# Fitting a minibinder to an archaeal TFIIS-type domain

An arginine projects from a strand of the target, a TFIIS-type domain-containing protein from a Candidatus Woesearchaeota archaeon. The starting design, a 91-residue minibinder, pairs a strand with that arginine's backbone and meets the residue with a tryptophan and a glutamate. All structures and binding effects here are computed, not measured, and may be mistaken.

Target sequence: MISMSKLPENMDNLLYFTRRSNGDGKIIAWVNKQECQKCHKAKLGKPVEKGKVKMRAKEYVCPACGFTEDMKTHDESQQLIIIYTCPHCKKEGEATTLYKRKNFQGVQAYVFSCTECGQKIPITKKMKEIKSKDEPDLED

Starting binder: VNEDEEEYDMEFEDGEDGFEMEFNEGDGSVEMYFDSESDSESRRIFREIYRILKRLSRSKRRAFANEWMYSAESKEGLRRLRDFARRLARQ

Backbone model:
Amino acid sequence: MISMSKLPENMDNLLYFTRRSNGDGKIIAWVNKQECQKCHKAKLGKPVEKGKVKMRAKEYVCPACGFTEDMKTHDESQQLIIIYTCPHCKKEGEATTLYKRKNFQGVQAYVFSCTECGQKIPITKKMKEIKSKDEPDLED
Amino acid sequence: VNEDEEEYDMEFEDGEDGFEMEFNEGDGSVEMYFDSESDSESRRIFREIYRILKRLSRSKRRAFANEWMYSAESKEGLRRLRDFARRLARQ
């Protein structure tokens, strides 16, 4: 209500961050790392070995106590936090949606609804809309 | 082998809708999109930033991403980011 989300302080606290502007529509969205539920002294993240992140890991780990959690299970319980300007009604808003891409009009996207006008707004991997087929000169 | 990791870590697309840059930093992922203008100077600056970042270590790319998160969305901000990337490359 009165609480406004602020931009993250730095990338270290995030699992995911995206920032997009396109005409009158704007989206900033992110997923916070969660505090370890066992020790509360560090946040879960991918394992790090000798300063290198294990990019193909399938689990998150607490760097302070070693607690682990399955990556898919963890991700699917997270919320994507969104600050936006609606491209339709031009109102600014805050929203959350599940941190799980789903099929939306043939494209994988996070999808949320504008709190003012109700229109669905996708967050795709690219800002481009769904690509059309090539428009060939087939009538030769 | 290790040469393939550079491309897995970072993607760039220079399209008519804007510029997209995706990379992993630490254990998270970052998708950066810049479509503030069709201005050729801004496109050139962002393209140069990408070329520099592609050659940086991951820790230096992370330093750049942190700087970018709070940078101004302006041509001046882009020039400062370019200068920052250049400094990272000379370290």

Mutations are always in the binder. Each mutant is compared with the parent, the best design so far.

## 1. Positions 20 and 68

The first mutant changes glutamate 20 to tyrosine and tryptophan 68 to tyrosine. Glu20 hydrogen-bonds to the backbone of target Met127, while Trp68 lies against target Phe17 and Arg19.

Predicted binding is improved, and this mutant becomes the parent. Tyr20 rests on target Lys125. Tyr68 keeps both of the tryptophan's partners and adds a backbone hydrogen bond to Arg19. Aromatic rings suit the long hydrocarbon stems of lysine and arginine, so either mutation could be responsible.

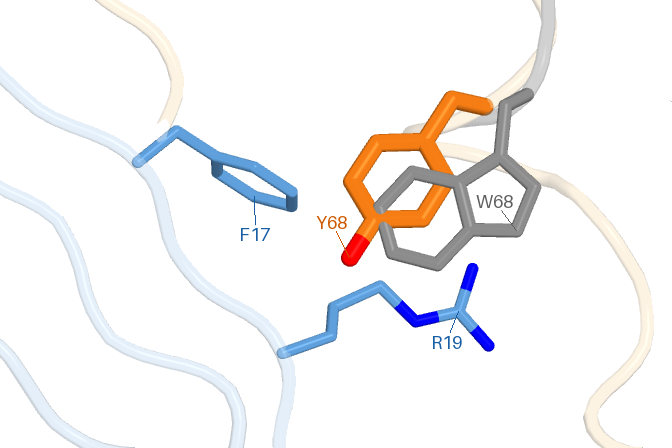
Tryptophan 68 to tyrosine beside target Phe17 and Arg19, with the old side chain gray, the new one orange and target residues blue. Here and below, any dashes link polar atoms that lie close in one sampled model; some don't hold up in repeat predictions, and the text doesn't count them.

## 2. Positions 5 and 62

Next come glutamate 5 to aspartate and arginine 62 to lysine. Glu5 has no steady partner, and Arg62 forms a salt bridge with target Asp12.

Predicted binding is essentially unchanged, so the parent stays. Asp5 remains free and Lys62 keeps the bridge, which suggests that either positive side chain will serve.

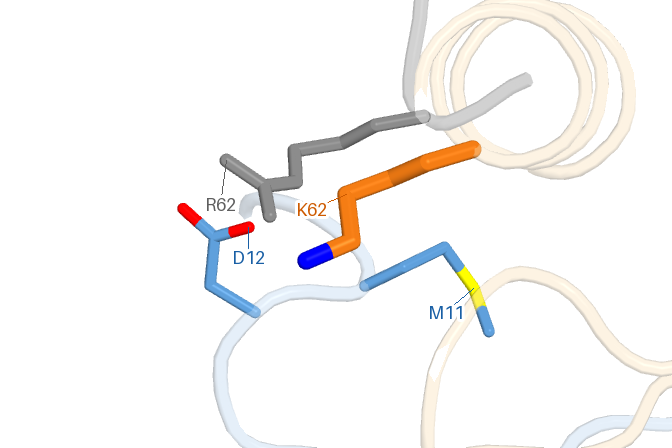
Arginine 62 to lysine near target Met11 and Asp12.

## 3. Positions 24 and 68

This mutant takes asparagine 24 to glutamine and tyrosine 68 to alanine. Asn24 touches target Val53, and Tyr68 covers target Phe17 and Arg19.

The pair reduces predicted binding. Gln24 meets target Met55 instead, while Ala68 keeps the backbone hydrogen bond but loses the packing. The missing ring is a plausible cause, though it is not tested alone.

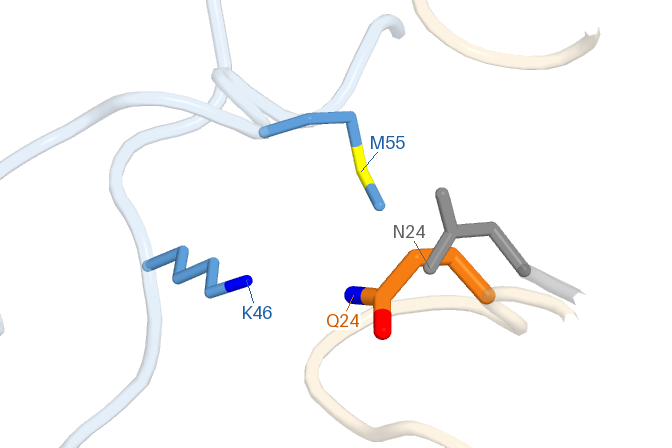
Asparagine 24 to glutamine near target Lys46 and Met55, with the old binder laid onto the new pose.

## 4. Positions 7 and 27

Two loop acids change, glutamate 7 to leucine and aspartate 27 to leucine. Glu7 grazes target Met55. Asp27 forms a salt bridge with target Lys33, touches Gly45 and shares a backbone hydrogen bond with Lys46.

Predicted binding is reduced. Leu7 finds no steady partner, and Leu27 lies against Lys33 and Gly45 without either polar link. Hydrophobic contact may be a poor substitute for charge beside these lysines.

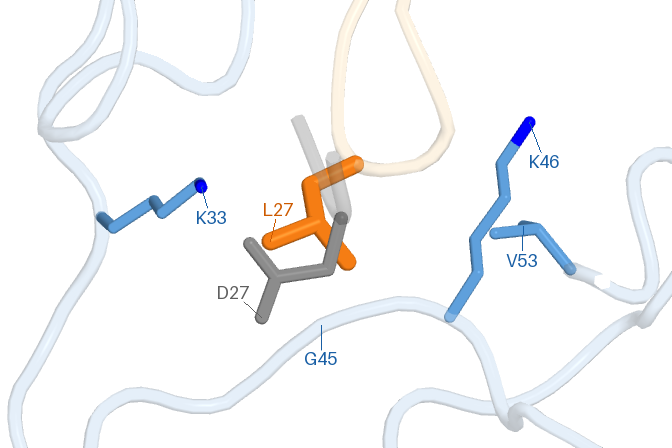
Aspartate 27 to leucine among target Lys33, Gly45, Lys46 and Val53.

## 5. Positions 11 and 69

Here the mutations are glutamate 11 to proline and methionine 69 to lysine. Glu11 touches target Met55, while Met69 nestles among target Pro8, Asn10, Met11 and Phe17.

Predicted binding is sharply reduced, and no reliable bound arrangement emerges. Proline could disrupt the binder's first strand, and lysine would bring a charge into a largely hydrophobic patch. Either might be enough.

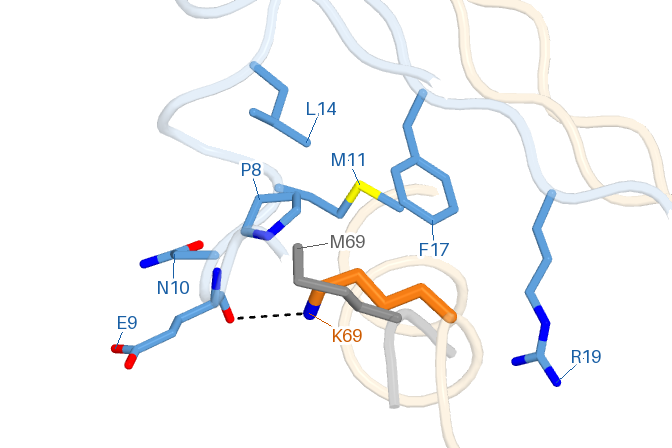
Methionine 69 to lysine, with target Pro8, Asn10, Met11 and Phe17 among the residues drawn.

## 6. Position 8

The sole mutation is tyrosine 8 to glutamate, in a loop that brushes target Val53 and Met55.

This leaves predicted binding about the same, and the parent is retained. Glu8 still skims Met55, so the ring apparently contributes little.

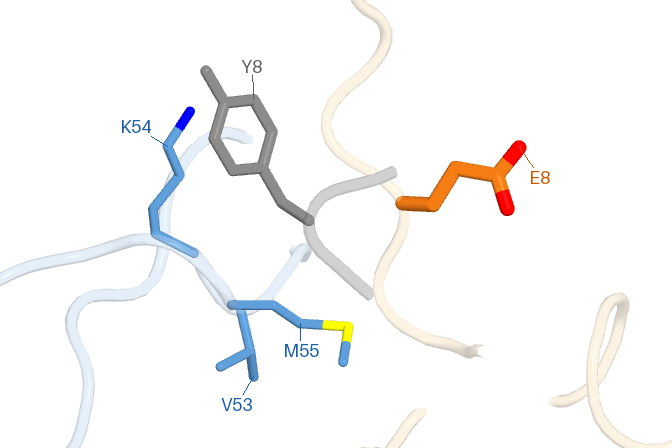
Tyrosine 8 to glutamate near target Val53, Lys54 and Met55.

## 7. Positions 17 and 73

This mutant combines aspartate 17 to isoleucine with glutamate 73 to tyrosine. Asp17 hardly reaches target Lys128, whereas Glu73 forms salt bridges with target Arg19 and Lys26 and a hydrogen bond with Ser21.

A large reduction in predicted binding follows, with no dependable placement of the binder. Tyrosine cannot supply the negative charge that suits this basic patch, making it the likelier cause, although Ile17 may contribute.

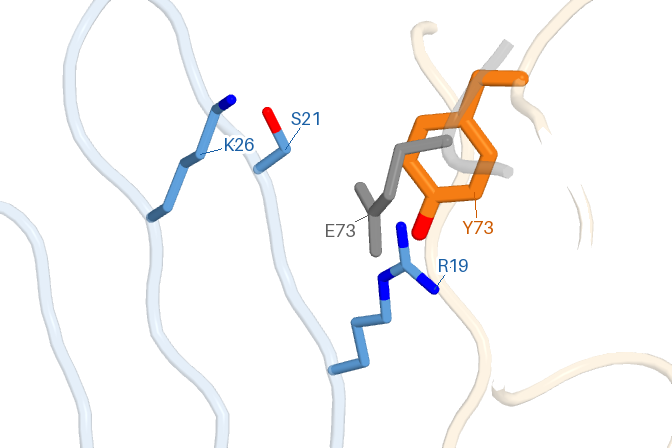
Glutamate 73 to tyrosine beside target Arg19, Ser21 and Lys26.

## 8. Positions 3 and 72

The changes are glutamate 3 to glycine and alanine 72 to isoleucine. Glu3 has no lasting target contact, and Ala72 only grazes target Arg19.

Predicted binding holds about steady, and neither mutation is kept. Neither new residue engages the target, consistent with both loop positions being peripheral.

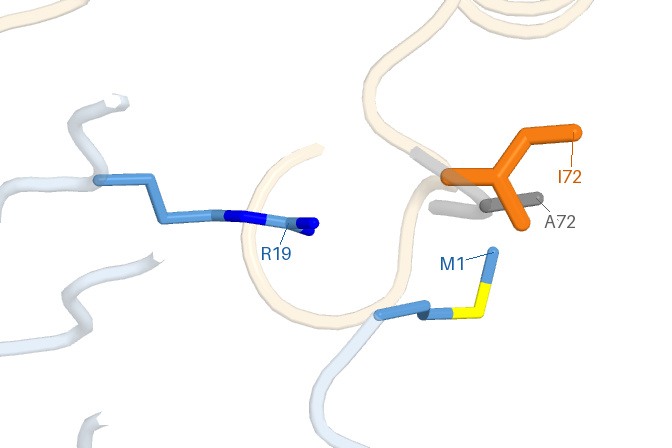
Alanine 72 to isoleucine, shown with target Met1 and Arg19.

## 9. Position 31

Now the binder's third strand changes, glutamate 31 to phenylalanine. Glu31 packs against and hydrogen-bonds to target Tyr16, and makes backbone hydrogen bonds with Phe17 and Thr18.

Predicted binding is reduced. The binder shifts, Phe31 has no steady partner, and binder Met21 now pairs with the backbone of target Arg19. Because this mutation stands alone, it suggests that glutamate helps set the strand alignment.

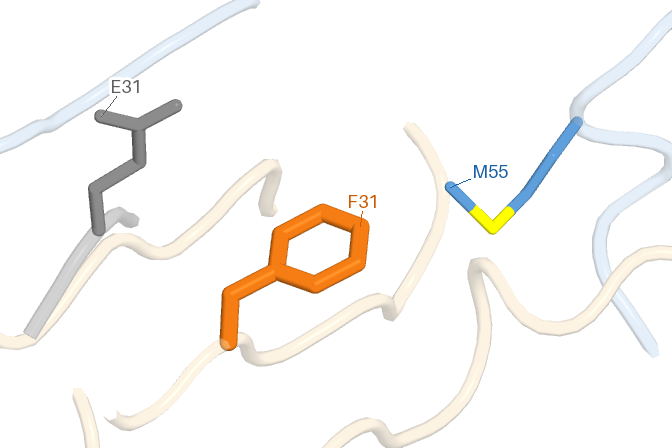
Glutamate 31 to phenylalanine with target Met55, the old binder laid onto the new pose.

## 10. Position 23

Phenylalanine 23 to valine alters a residue of the second strand that only just reaches target Met55.

The smaller side chain reduces predicted binding. Val23 makes no steady contact, and the binder moves. So slight a lost contact explains little, and the ring may instead support the binder's own fold.

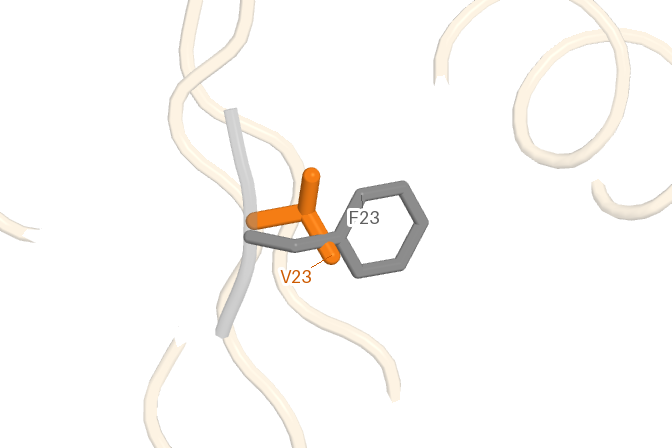
Phenylalanine 23 to valine, the old binder laid onto the new pose, with no target residue close enough to draw.

## 11. Positions 31 and 35

This mutant carries glutamate 31 to aspartate and aspartate 35 to isoleucine. Glu31 engages target Tyr16, Phe17 and Thr18, while Asp35 brushes target Ser21.

Predicted binding is greatly reduced. The binder shifts and neither new residue holds a contact. Aspartate keeps the charge but is one carbon shorter, so reach may matter at position 31, though Ile35 could share the blame.

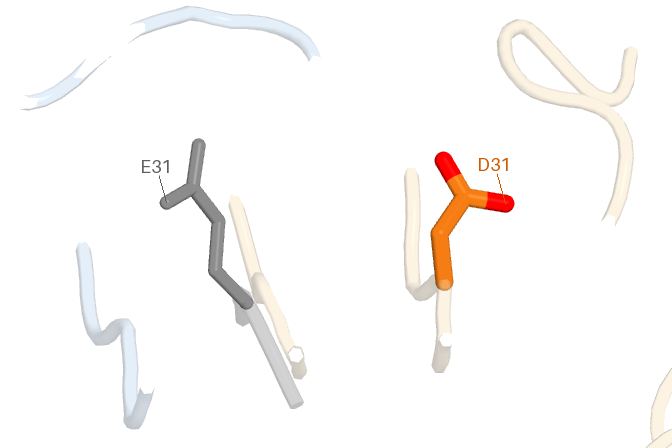
Glutamate 31 to aspartate, the old binder laid onto the new pose, with no target residue within drawing range.

## 12. Positions 8 and 14

Tyrosine 8 to glutamate returns, joined by aspartate 14 to glutamate. Tyr8 skims target Val53 and Met55, and Asp14 has no steady partner.

Together they improve predicted binding, and both pass into the new parent. Glu8 grazes target Met55 and Arg56, Glu14 stays free, and binder Glu11 gains a salt bridge with target Lys126. That bridge also appears in mutant 6, where Glu8 alone makes no difference. The gain therefore seems to need Glu14, alone or with Glu8, but the contacts do not show why.

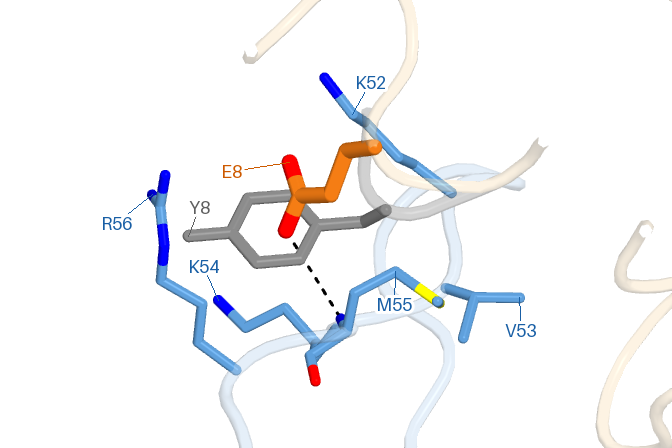
Tyrosine 8 to glutamate beside target Lys52 through Arg56, with the old binder laid onto the new pose.

## 13. Positions 13 and 33

The mutations are glutamate 13 to leucine and tyrosine 33 to methionine. Glu13 rests on target Met127. Tyr33 packs against target Arg20, Lys126 and Met127, hydrogen-bonding to Arg20 and the Lys126 backbone.

Predicted binding is reduced. Leu13 moves to Lys126, while Met33 still touches Arg20 and Met127 but loses the hydrogen bonds. The absent hydroxyl may matter, as may the charge removed at position 13.

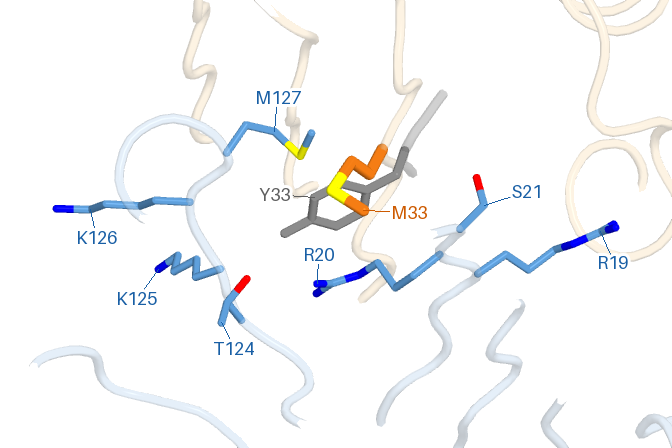
Tyrosine 33 to methionine, with target Arg20, Lys126 and Met127 among its neighbors.

## 14. Position 58

Arginine 58 to tyrosine changes the binder's second helix. Arg58 lies along target Gly51, Lys52 and Val53 and hydrogen-bonds to the Gly51 backbone.

Predicted binding is improved, making this the parent. Tyr58 touches only Val53. A ring may suit that hydrophobic side chain, and removing a positive charge beside a lysine-rich loop could relieve repulsion.

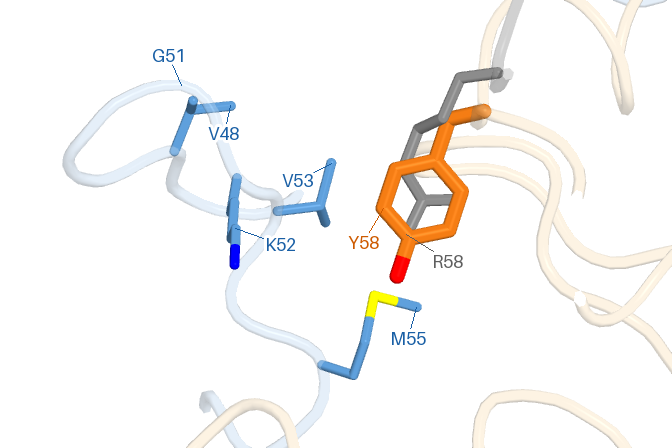
Arginine 58 to tyrosine near target Gly51, Lys52 and Val53.

## 15. Positions 11 and 68

Next are glutamate 11 to glutamine and tyrosine 68 to methionine. Glu11 forms a salt bridge with target Lys126, and Tyr68 lies on target Phe17 and Arg19.

The result is a steep reduction in predicted binding. Gln11 holds Lys126 by a hydrogen bond only, and Met68 keeps the tyrosine's partners. The lost charge or the lost flat ring could matter, but such similar contacts hardly explain the size of the drop.

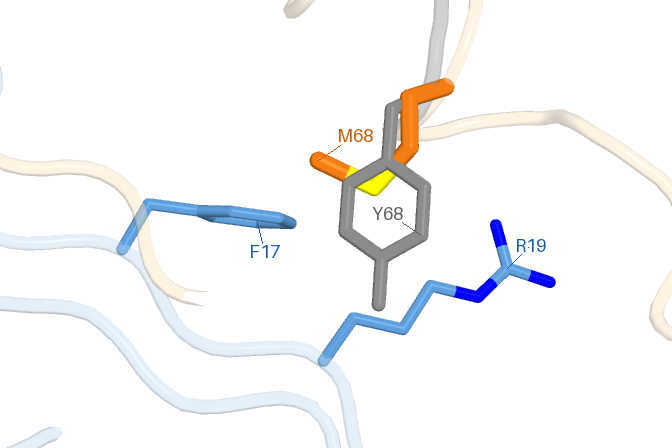
Tyrosine 68 to methionine against target Phe17 and Arg19.

## 16. Positions 6 and 10

This mutant pairs glutamate 6 to phenylalanine with methionine 10 to isoleucine. Glu6 grazes target Arg56, and Met10 has no steady target contact.

Predicted binding is strongly reduced. Neither new residue engages the target, yet binder Tyr58 loses target Val53 and binder Tyr70 loses target Met4. The effect may be indirect, through the binder's shape or charge.

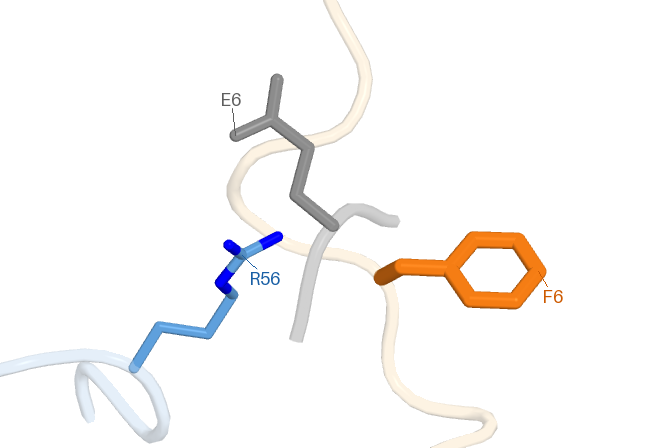
Glutamate 6 to phenylalanine near target Arg56.

## 17. Positions 4 and 40

Aspartate 4 to asparagine and serine 40 to arginine alter residues with no steady hold on the target.

Predicted binding is much reduced, and the binder shifts. Neither replacement finds a partner, so direct contacts offer no explanation. Both make the binder less negative, which may be unfavorable against this basic site.

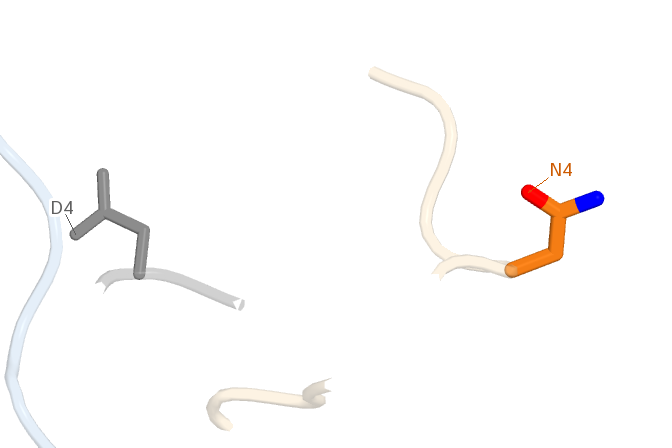
Aspartate 4 to asparagine, the old binder laid onto the new pose, with no target residue near enough to show.

## 18. Positions 13 and 33

These positions change again, glutamate 13 to aspartate and tyrosine 33 to histidine. Glu13 touches target Met127 and hydrogen-bonds to its backbone, while Tyr33 packs against target Arg20 and Met127.

The pair greatly reduces predicted binding. Asp13 loses contact, His33 scarcely reaches Met127, and the strands pair differently. Both replacements are shorter and may fail to span the gap, but their effects cannot be separated.

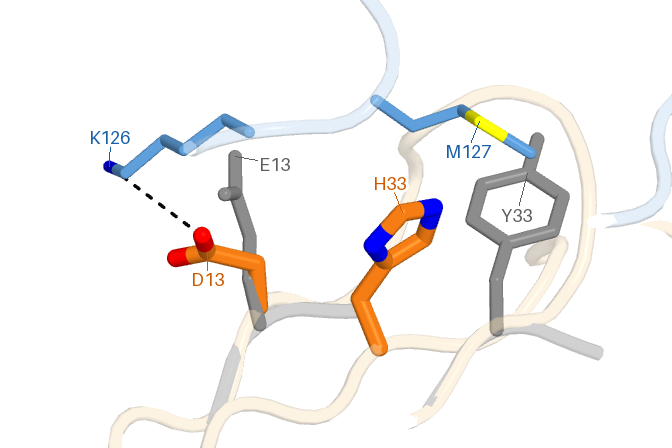
Tyrosine 33 to histidine and glutamate 13 to aspartate near target Lys126 and Met127, with the old binder laid onto the new pose.

## 19. Positions 9 and 31

Here aspartate 9 to phenylalanine accompanies glutamate 31 to aspartate. Asp9 brushes target Met55. Glu31 engages target Tyr16, Phe17 and Thr18 and forms salt bridges with Arg20 and Arg101.

Predicted binding is reduced, and again the binder moves. Phe9 has no steady partner, and Asp31 merely grazes target Lys125. As in mutant 11, the shorter acid seems unable to stand in for glutamate, though it is never tested alone.

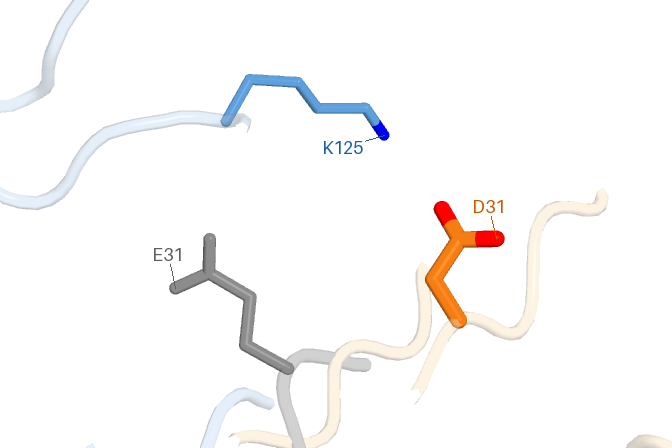
Glutamate 31 to aspartate near target Lys125, with the old binder laid onto the new pose.

## What the target favors

The best design is mutant 14, whose predicted binding is greatly improved over the start and whose interface is modelled with confidence. It carries tyrosine 8 to glutamate, aspartate 14 to glutamate, glutamate 20 to tyrosine, arginine 58 to tyrosine and tryptophan 68 to tyrosine.

Final binder: VNEDEEEEDMEFEEGEDGFYMEFNEGDGSVEMYFDSESDSESRRIFREIYRILKRLSYSKRRAFANEYMYSAESKEGLRRLRDFARRLARQ

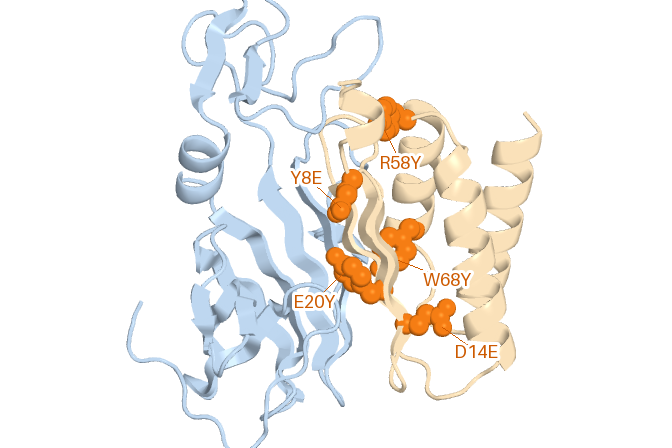
The final complex, with the target pale blue, the binder pale orange and side chains that differ from the start as orange spheres.

The predictions favor a binder strand paired with target Leu15 through Thr18, using the backbones of Ser29 and Glu31. Glutamate is preferred at binder position 31, where it reaches target Tyr16, Arg20 and Arg101. Acids also suit the surrounding positive charges: binder Glu73 meets target Arg19 and Lys26, Asp27 meets Lys33, and Glu11 meets Lys126. Binder Glu13 reaches the backbone of target Met127.

Hydrophobic contact comes from binder Met69 in the patch around target Met11 and Phe17, and from tyrosines. Binder Tyr68 covers target Phe17 and Arg19, Tyr33 lies on Arg20 and Met127, Tyr20 on Lys126 and Met127, and Tyr58 on Val53.

Much of this evidence comes from paired mutations, so individual preferences remain tentative. With that caution, the predictions argue against shortening Glu31 or Glu13, removing the salt-bridging acids, giving up the rings of Phe23, Tyr33 or Tyr68, putting proline in the first strand, and placing a charge at position 69.